# Mutations in a nanobody designed against RQC P-site tRNA stabilizing factor

The target is RQC P-site tRNA stabilizing factor, a small protein of bacterial ribosome-associated quality control.

Target sequence: MRIDKFLKNSRIIKRRTVAKEACEQGRVLVNGKIAKPGTLVNVGDIIEINFGTRTMKIEVLQLLEHVTKDNAHNMYNII

The site is built largely from strands and loops. It includes the stretch from Asn42 to Ile46, a loop bearing Asn31 and Gly32, and a neighbouring surface with Glu59, Leu61, Asn77 and Ile79. The binder is a nanobody of 117 residues, numbered sequentially rather than by an antibody scheme.

Starting nanobody sequence: QLQLVESGGGLVQAGGSLRLSCTASGSAYRMGWFRQGPGKEREFVAVIRVSDGSTYYVDSVKGRFTISRDNAKNTLYLQMNSLKSEDTAVYYCAAKSSEYSSGFNYWGKGTRVTVSS

Each step makes one mutation in the parent sequence, meaning the best design up to that point. All the structures and binding outcomes described here come from computation, and none has been measured.

Step 1. The mutation is histidine in place of Tyr56. The starting nanobody cannot be placed reliably on the target, so the tyrosine's contacts are unknown. Predicted affinity rises, and His56 joins the parent sequence. The histidine rests against target Leu61 and Asn77 and forms a hydrogen bond to Asn77. Its compact ring, with nitrogens that can donate or accept such a bond, probably suits the asparagine well.

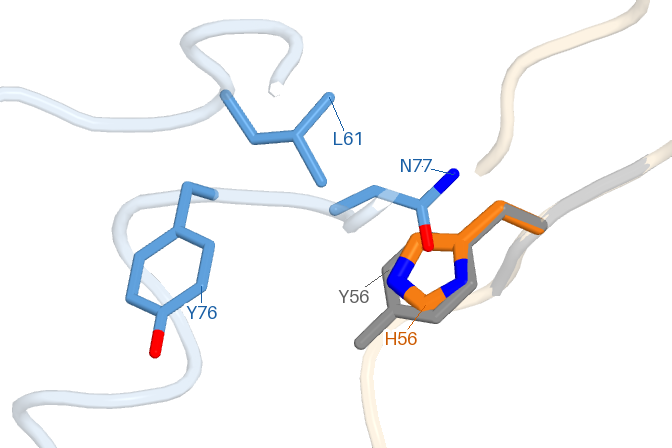
Histidine (orange) in place of Tyr56 (gray, from the old binder laid onto the new pose), with target Leu61, Tyr76 and Asn77 in blue. Throughout, dashed lines are the polar contacts of just the one model drawn; only those that persist from model to model count as bonds in the text.

Step 2. Glutamine goes in place of Tyr100, whose ring lies against target Asn31, Gly32 and Ile46. Computed binding goes up, and the mutation is kept. Gln100 only grazes Asn31, so the gain comes with less contact at this position. A smaller polar side chain may be easier to accommodate beside this loop than a bulky tyrosine.

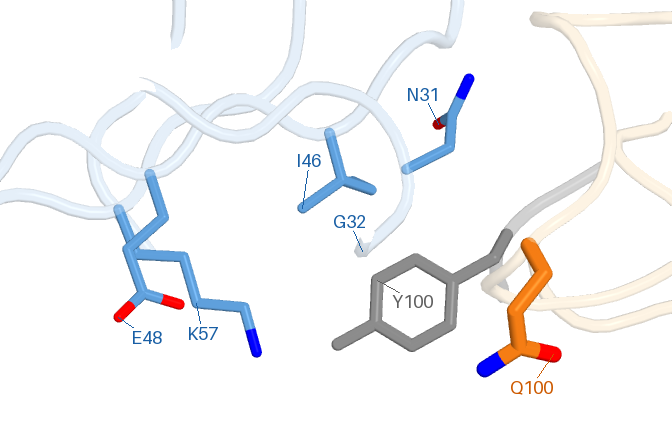
Glutamine in place of Tyr100, with target Asn31, Gly32 and Ile46.

Step 3. The nanobody receives tyrosine in place of Glu99, which forms a salt bridge with target Lys57. Predicted affinity rises, so Tyr99 is carried forward. The ring settles against target Asn31 and Ile46, while binder Lys96 loses its contact with target Gly44. Covering the hydrophobic Ile46 is plausibly worth more than the salt bridge, since charge pairs on a protein surface must compete with water.

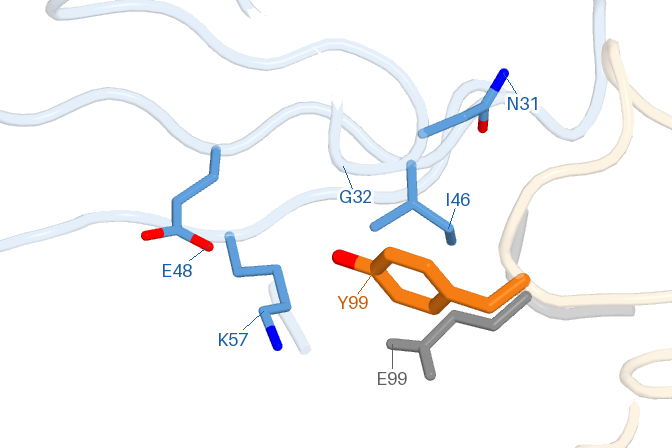
Tyrosine in place of Glu99, with target Asn31, Ile46 and Lys57.

Step 4. Tryptophan is tried in place of Val47, a small side chain in contact with target Leu61. Computed binding goes down, and the valine stays. The tryptophan reaches target Gly44, Glu59 and Leu61 and hydrogen-bonds to Glu59, and binder His56 gains contact with Leu61. However, binder Phe44 parts from target Gln62, and binder Phe104 no longer lies against target Val43. The large ring seems to make its own contacts at the expense of the fit elsewhere.

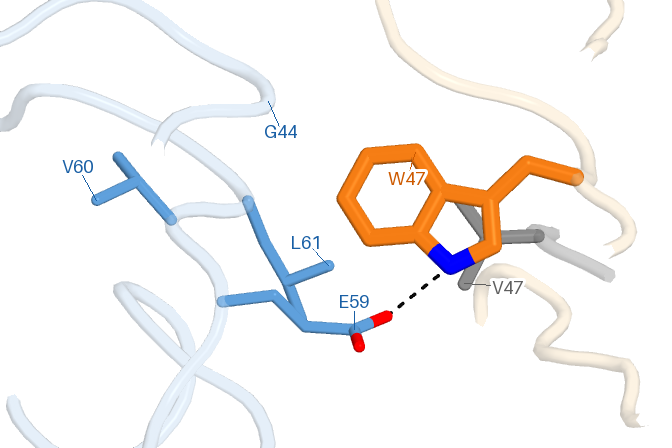
Tryptophan in place of Val47, with target Gly44, Glu59 and Leu61.

Step 5. This step puts aspartate in place of Tyr99, which lies against target Asn31 and Ile46. Predicted affinity falls, leaving the parent sequence unchanged. Aspartate scarcely reaches either residue, although binder Lys96 gains contact with target Gly44 and a hydrogen bond to its backbone. A short, charged side chain is probably a poor substitute for a ring over Ile46.

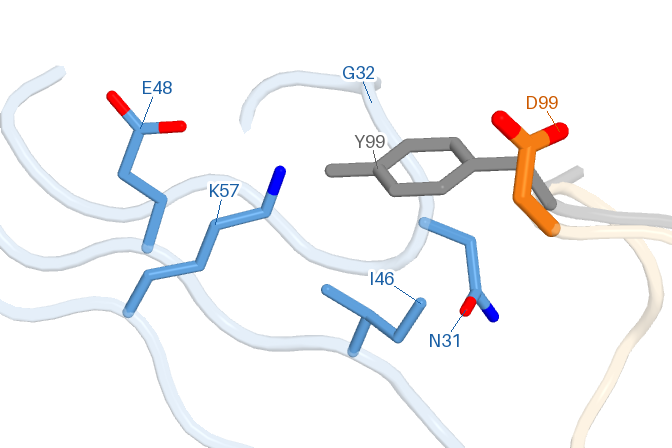
Aspartate in place of Tyr99, with target Asn31, Gly32 and Ile46.

Step 6. Alanine goes in place of Ser101, which hydrogen-bonds through its backbone to target Asn31. Computed binding is essentially unchanged, and the parent sequence retains serine. Alanine makes the same backbone bond, which suggests that the serine hydroxyl contributes little.

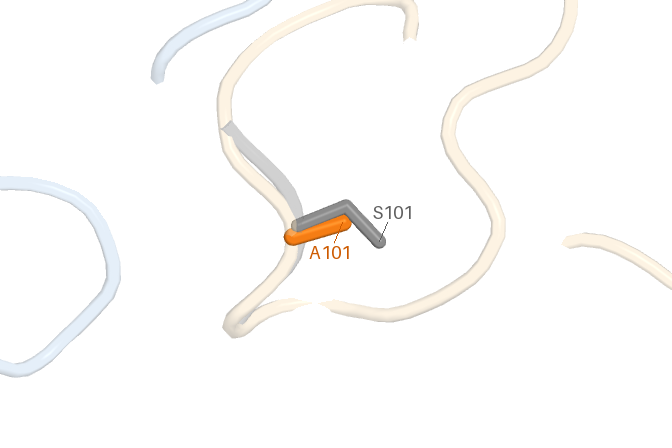
Alanine in place of Ser101, with no target residue near enough to be drawn.

Step 7. The mutation is arginine in place of Lys96, a residue that hydrogen-bonds to target Asn31 and leans on Ile46. Predicted affinity falls sharply, and lysine is retained. Arginine keeps both interactions and adds a hydrogen bond to the backbone of target Gly44, but binder Tyr99 loses its contact with Asn31. The broader guanidinium group may crowd this part of the interface, though the contacts alone do not explain so large a loss.

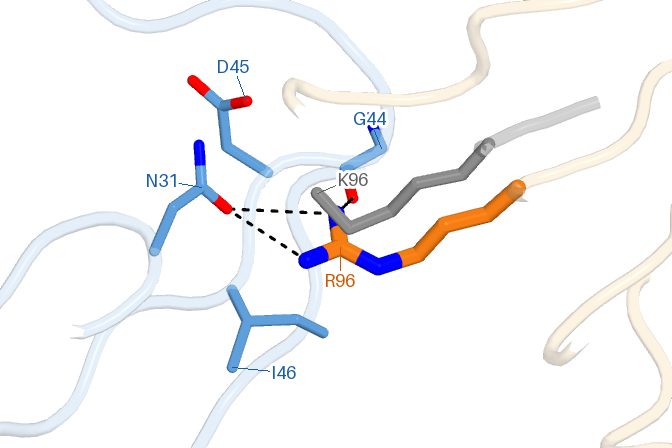
Arginine in place of Lys96, with target Asn31, Gly44 and Ile46.

Step 8. Isoleucine is introduced in place of Tyr29, which rests on target Ile46. Computed binding goes up, and Ile29 enters the parent sequence. The isoleucine only brushes Ile46, while binder Tyr99 extends its contact to target Gly32. Both tyrosines touch Ile46 before the mutation, so removing one ring may give the other room to settle.

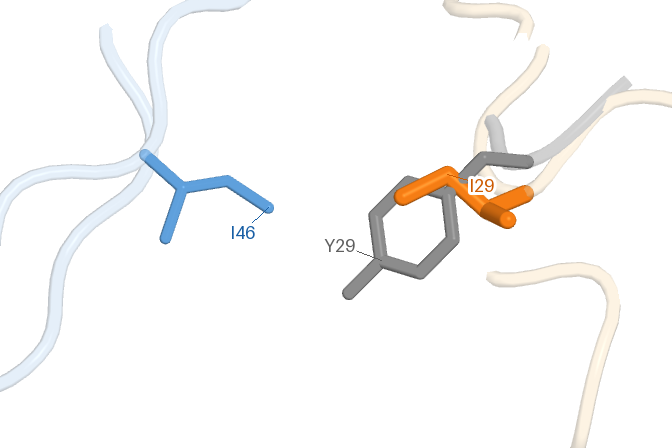
Isoleucine in place of Tyr29, with target Ile46.

Step 9. This step places isoleucine where binder Arg49 makes only marginal contact with target Ile79. Predicted affinity falls steeply, so arginine remains. The new side chain sits more closely against Ile79, and this apparently favorable hydrophobic pairing leaves the result unexplained. Arginine may contribute through longer-range electrostatics or by supporting the nanobody's own loops.

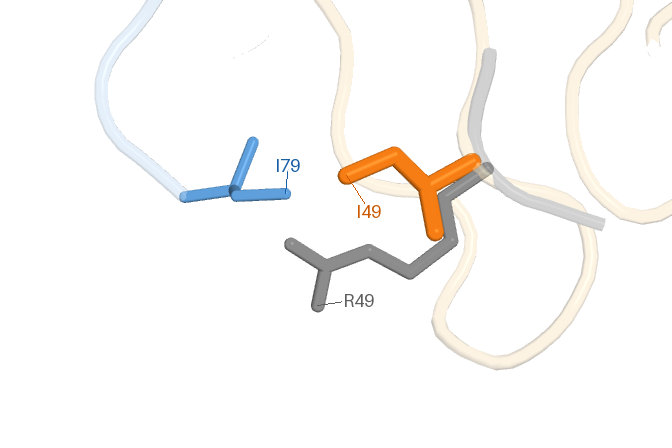
Isoleucine in place of Arg49, with target Ile79.

Step 10. Methionine goes in place of Lys96, with its hydrogen bond to target Asn31 and its contact with Ile46. Computed binding goes down by a wide margin, and the mutation is discarded. The variant has no reliable position on the target, so no new contacts can be assigned. Methionine resembles the hydrocarbon stem of lysine but lacks its charged amino group. Together with the arginine result, this suggests that both the charged tip and the slender shape of lysine matter.

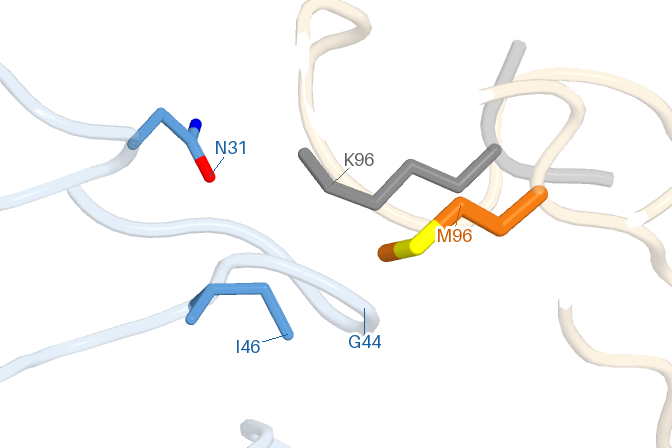
Methionine in place of Lys96, with target Asn31, Gly44 and Ile46.

Step 11. Histidine is tried in place of Tyr99, which now spans target Asn31, Gly32 and Ile46. Predicted affinity falls, and tyrosine keeps its place. Histidine makes only glancing contact with Asn31 and Ile46. An aromatic ring alone appears insufficient, probably because it must also be large enough to cover this patch.

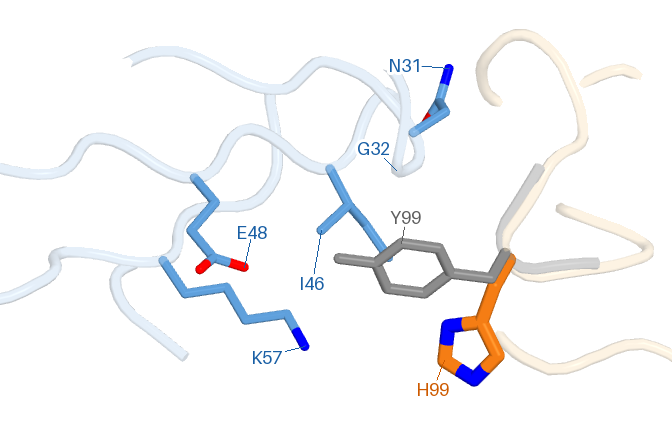
Histidine in place of Tyr99, with target Asn31, Gly32 and Ile46.

Step 12. The nanobody receives arginine in place of Gly103, whose backbone hydrogen-bonds to target Asp45. Computed binding goes down heavily, and glycine stays. Arginine forms a salt bridge with Asp45, touches target Asn42 and hydrogen-bonds to the backbone of target Leu40. Binder Val47, Val58 and Asp59 also gain contacts with target Leu61, Asn74 and His73, respectively. Against this, binder Lys96 loses both Asn31 and Ile46 of the target, and Tyr99 loses Asn31. Making room for a long side chain probably shifts the nanobody away from more valuable interactions.

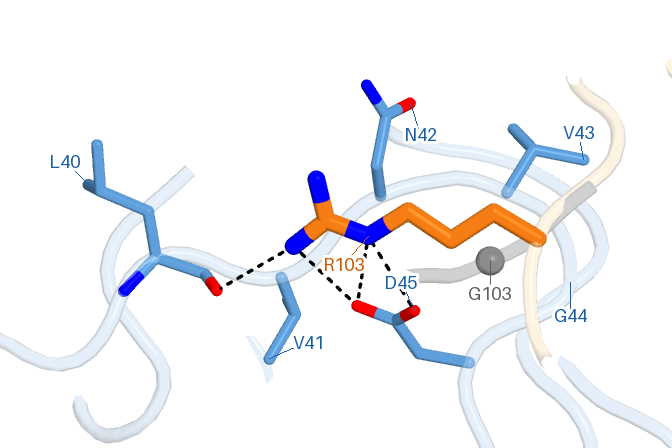
Arginine in place of Gly103, with target Leu40, Asn42 and Asp45.

Step 13. Tyrosine, the starting residue, goes in place of His56, which touches target Asn77 and hydrogen-bonds to it. Predicted affinity falls, so histidine is retained. Tyrosine lies against target Leu61 and Asn77, and binder Val47 gains contact with Leu61, but the hydrogen bond is absent. As in step 1, that bond is a likely source of histidine's advantage.

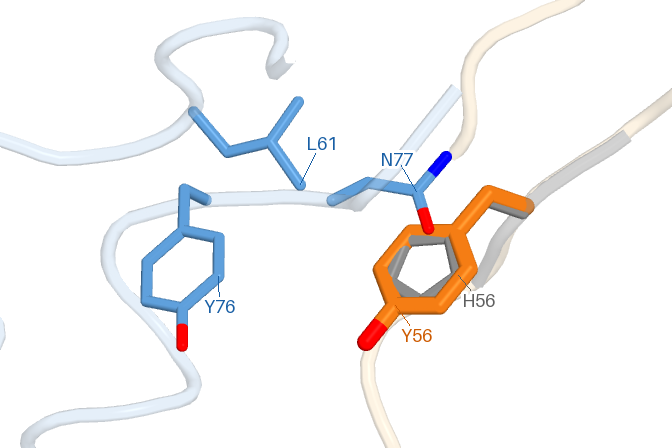
Tyrosine in place of His56, with target Leu61, Tyr76 and Asn77.

Step 14. The mutation is leucine in place of Gln100, which lightly touches target Asn31. Computed binding goes down, and the parent sequence stands. Leucine merely skims target Asn31 and Gly32. It probably leaves a hydrophobic group exposed beside a polar loop, with little burial in return.

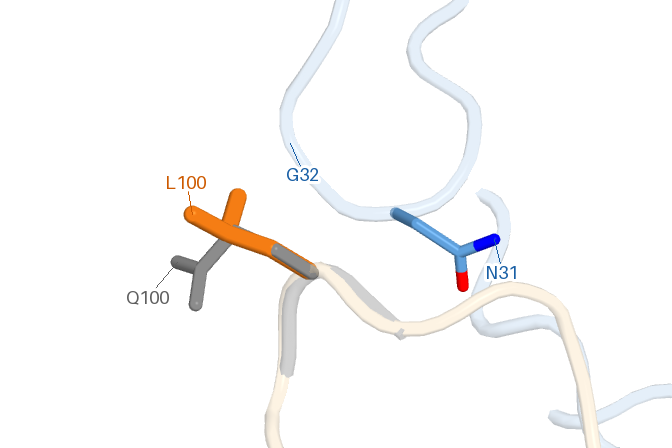
Leucine in place of Gln100, with target Asn31 and Gly32.

Step 15. Histidine goes in place of Gln100, again replacing a faint contact with target Asn31. Predicted affinity holds about level, and glutamine remains. Histidine hydrogen-bonds to the backbone of Asn31, perhaps only replacing a bond to water. The variants at this position suggest a preference for a polar side chain of moderate size.

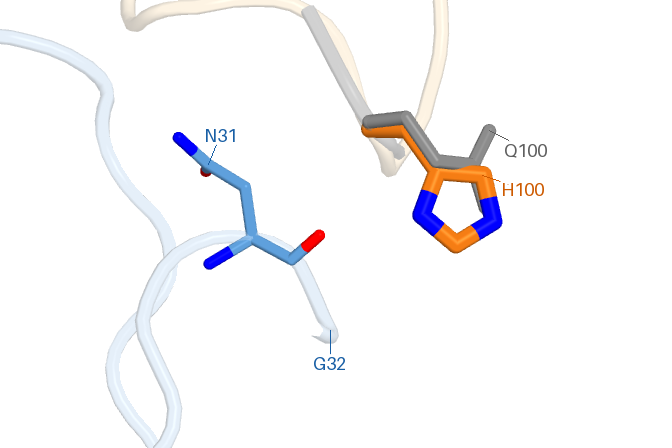
Histidine in place of Gln100, with target Asn31 and Gly32.

Step 16. Histidine is introduced in place of Val47, which in this parent sequence just reaches target Glu59 and Leu61. Computed binding goes down sharply, and valine is kept. Histidine presses against Glu59 and hydrogen-bonds to it, while binder Arg49 gains contact with target Ile79. These contacts do not account for the size of the loss. Both histidine and tryptophan engage Glu59, however, and may interfere with its hydration or its salt bridge to binder Arg30.

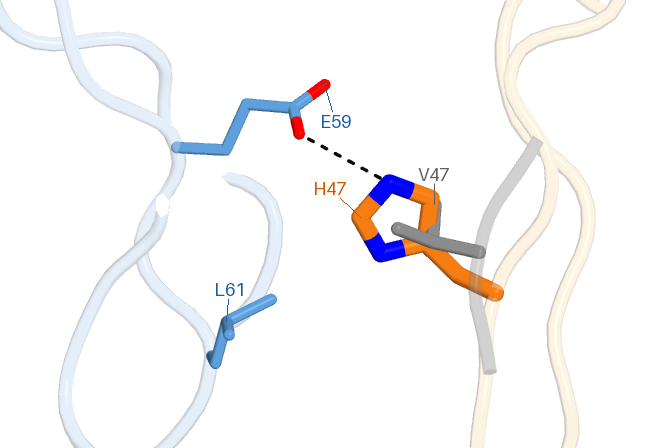
Histidine in place of Val47, with target Glu59 and Leu61.

The best design overall is the parent sequence formed in step 8. It carries isoleucine in place of Tyr29, histidine in place of Tyr56, tyrosine in place of Glu99 and glutamine in place of Tyr100. Its predicted affinity is far above that of the starting nanobody, and its interface is modelled with confidence.

Final nanobody sequence: QLQLVESGGGLVQAGGSLRLSCTASGSAIRMGWFRQGPGKEREFVAVIRVSDGSTHYVDSVKGRFTISRDNAKNTLYLQMNSLKSEDTAVYYCAAKSSYQSSGFNYWGKGTRVTVSS

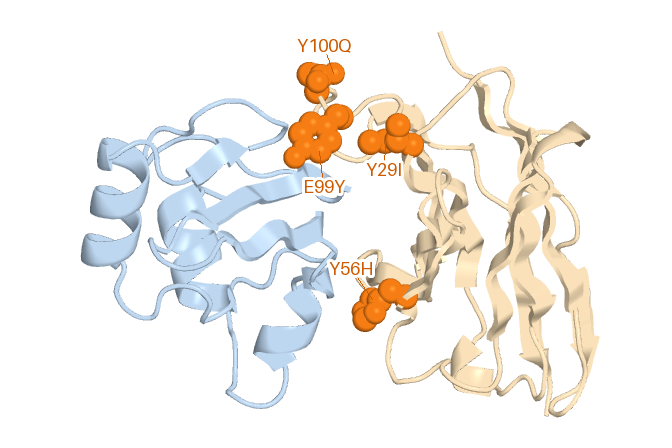
The whole final complex, with the target pale blue, the nanobody pale orange and the side chains that differ from the start as orange spheres.

Against this target, the predictions favor a binder that holds Asn31 and Ile46 with two side chains, lysine at position 96 and tyrosine at 99. Neither arginine nor methionine stands in for the lysine, and acidic residues or histidine do less well than the tyrosine. At position 56 they favor histidine, which can hydrogen-bond to target Asn77. Around these contacts they prefer modest side chains: isoleucine over tyrosine at 29, valine at 47, and glutamine or histidine at 100.

The binder's loop from 101 to 104 supplies a run of hydrogen bonds. The Ser101 backbone bonds to target Asn31, Ser102 to Asn42, the Gly103 backbone to Asp45, and the Phe104 backbone to that of Val43. Binder Phe34 and Phe104 cover target Val43, binder Phe44 meets target Leu61, and binder Arg30 pairs with target Glu59, although no mutation tests these phenylalanines or Arg30 directly.

The predictions argue against adding bulk at 47 or 103, placing leucine or tyrosine at 100, and exchanging Arg49 for isoleucine despite the arginine's sparse contact. Several variants gain a hydrogen bond or salt bridge and still lose computed binding, so each new contact should be weighed against the interactions it displaces.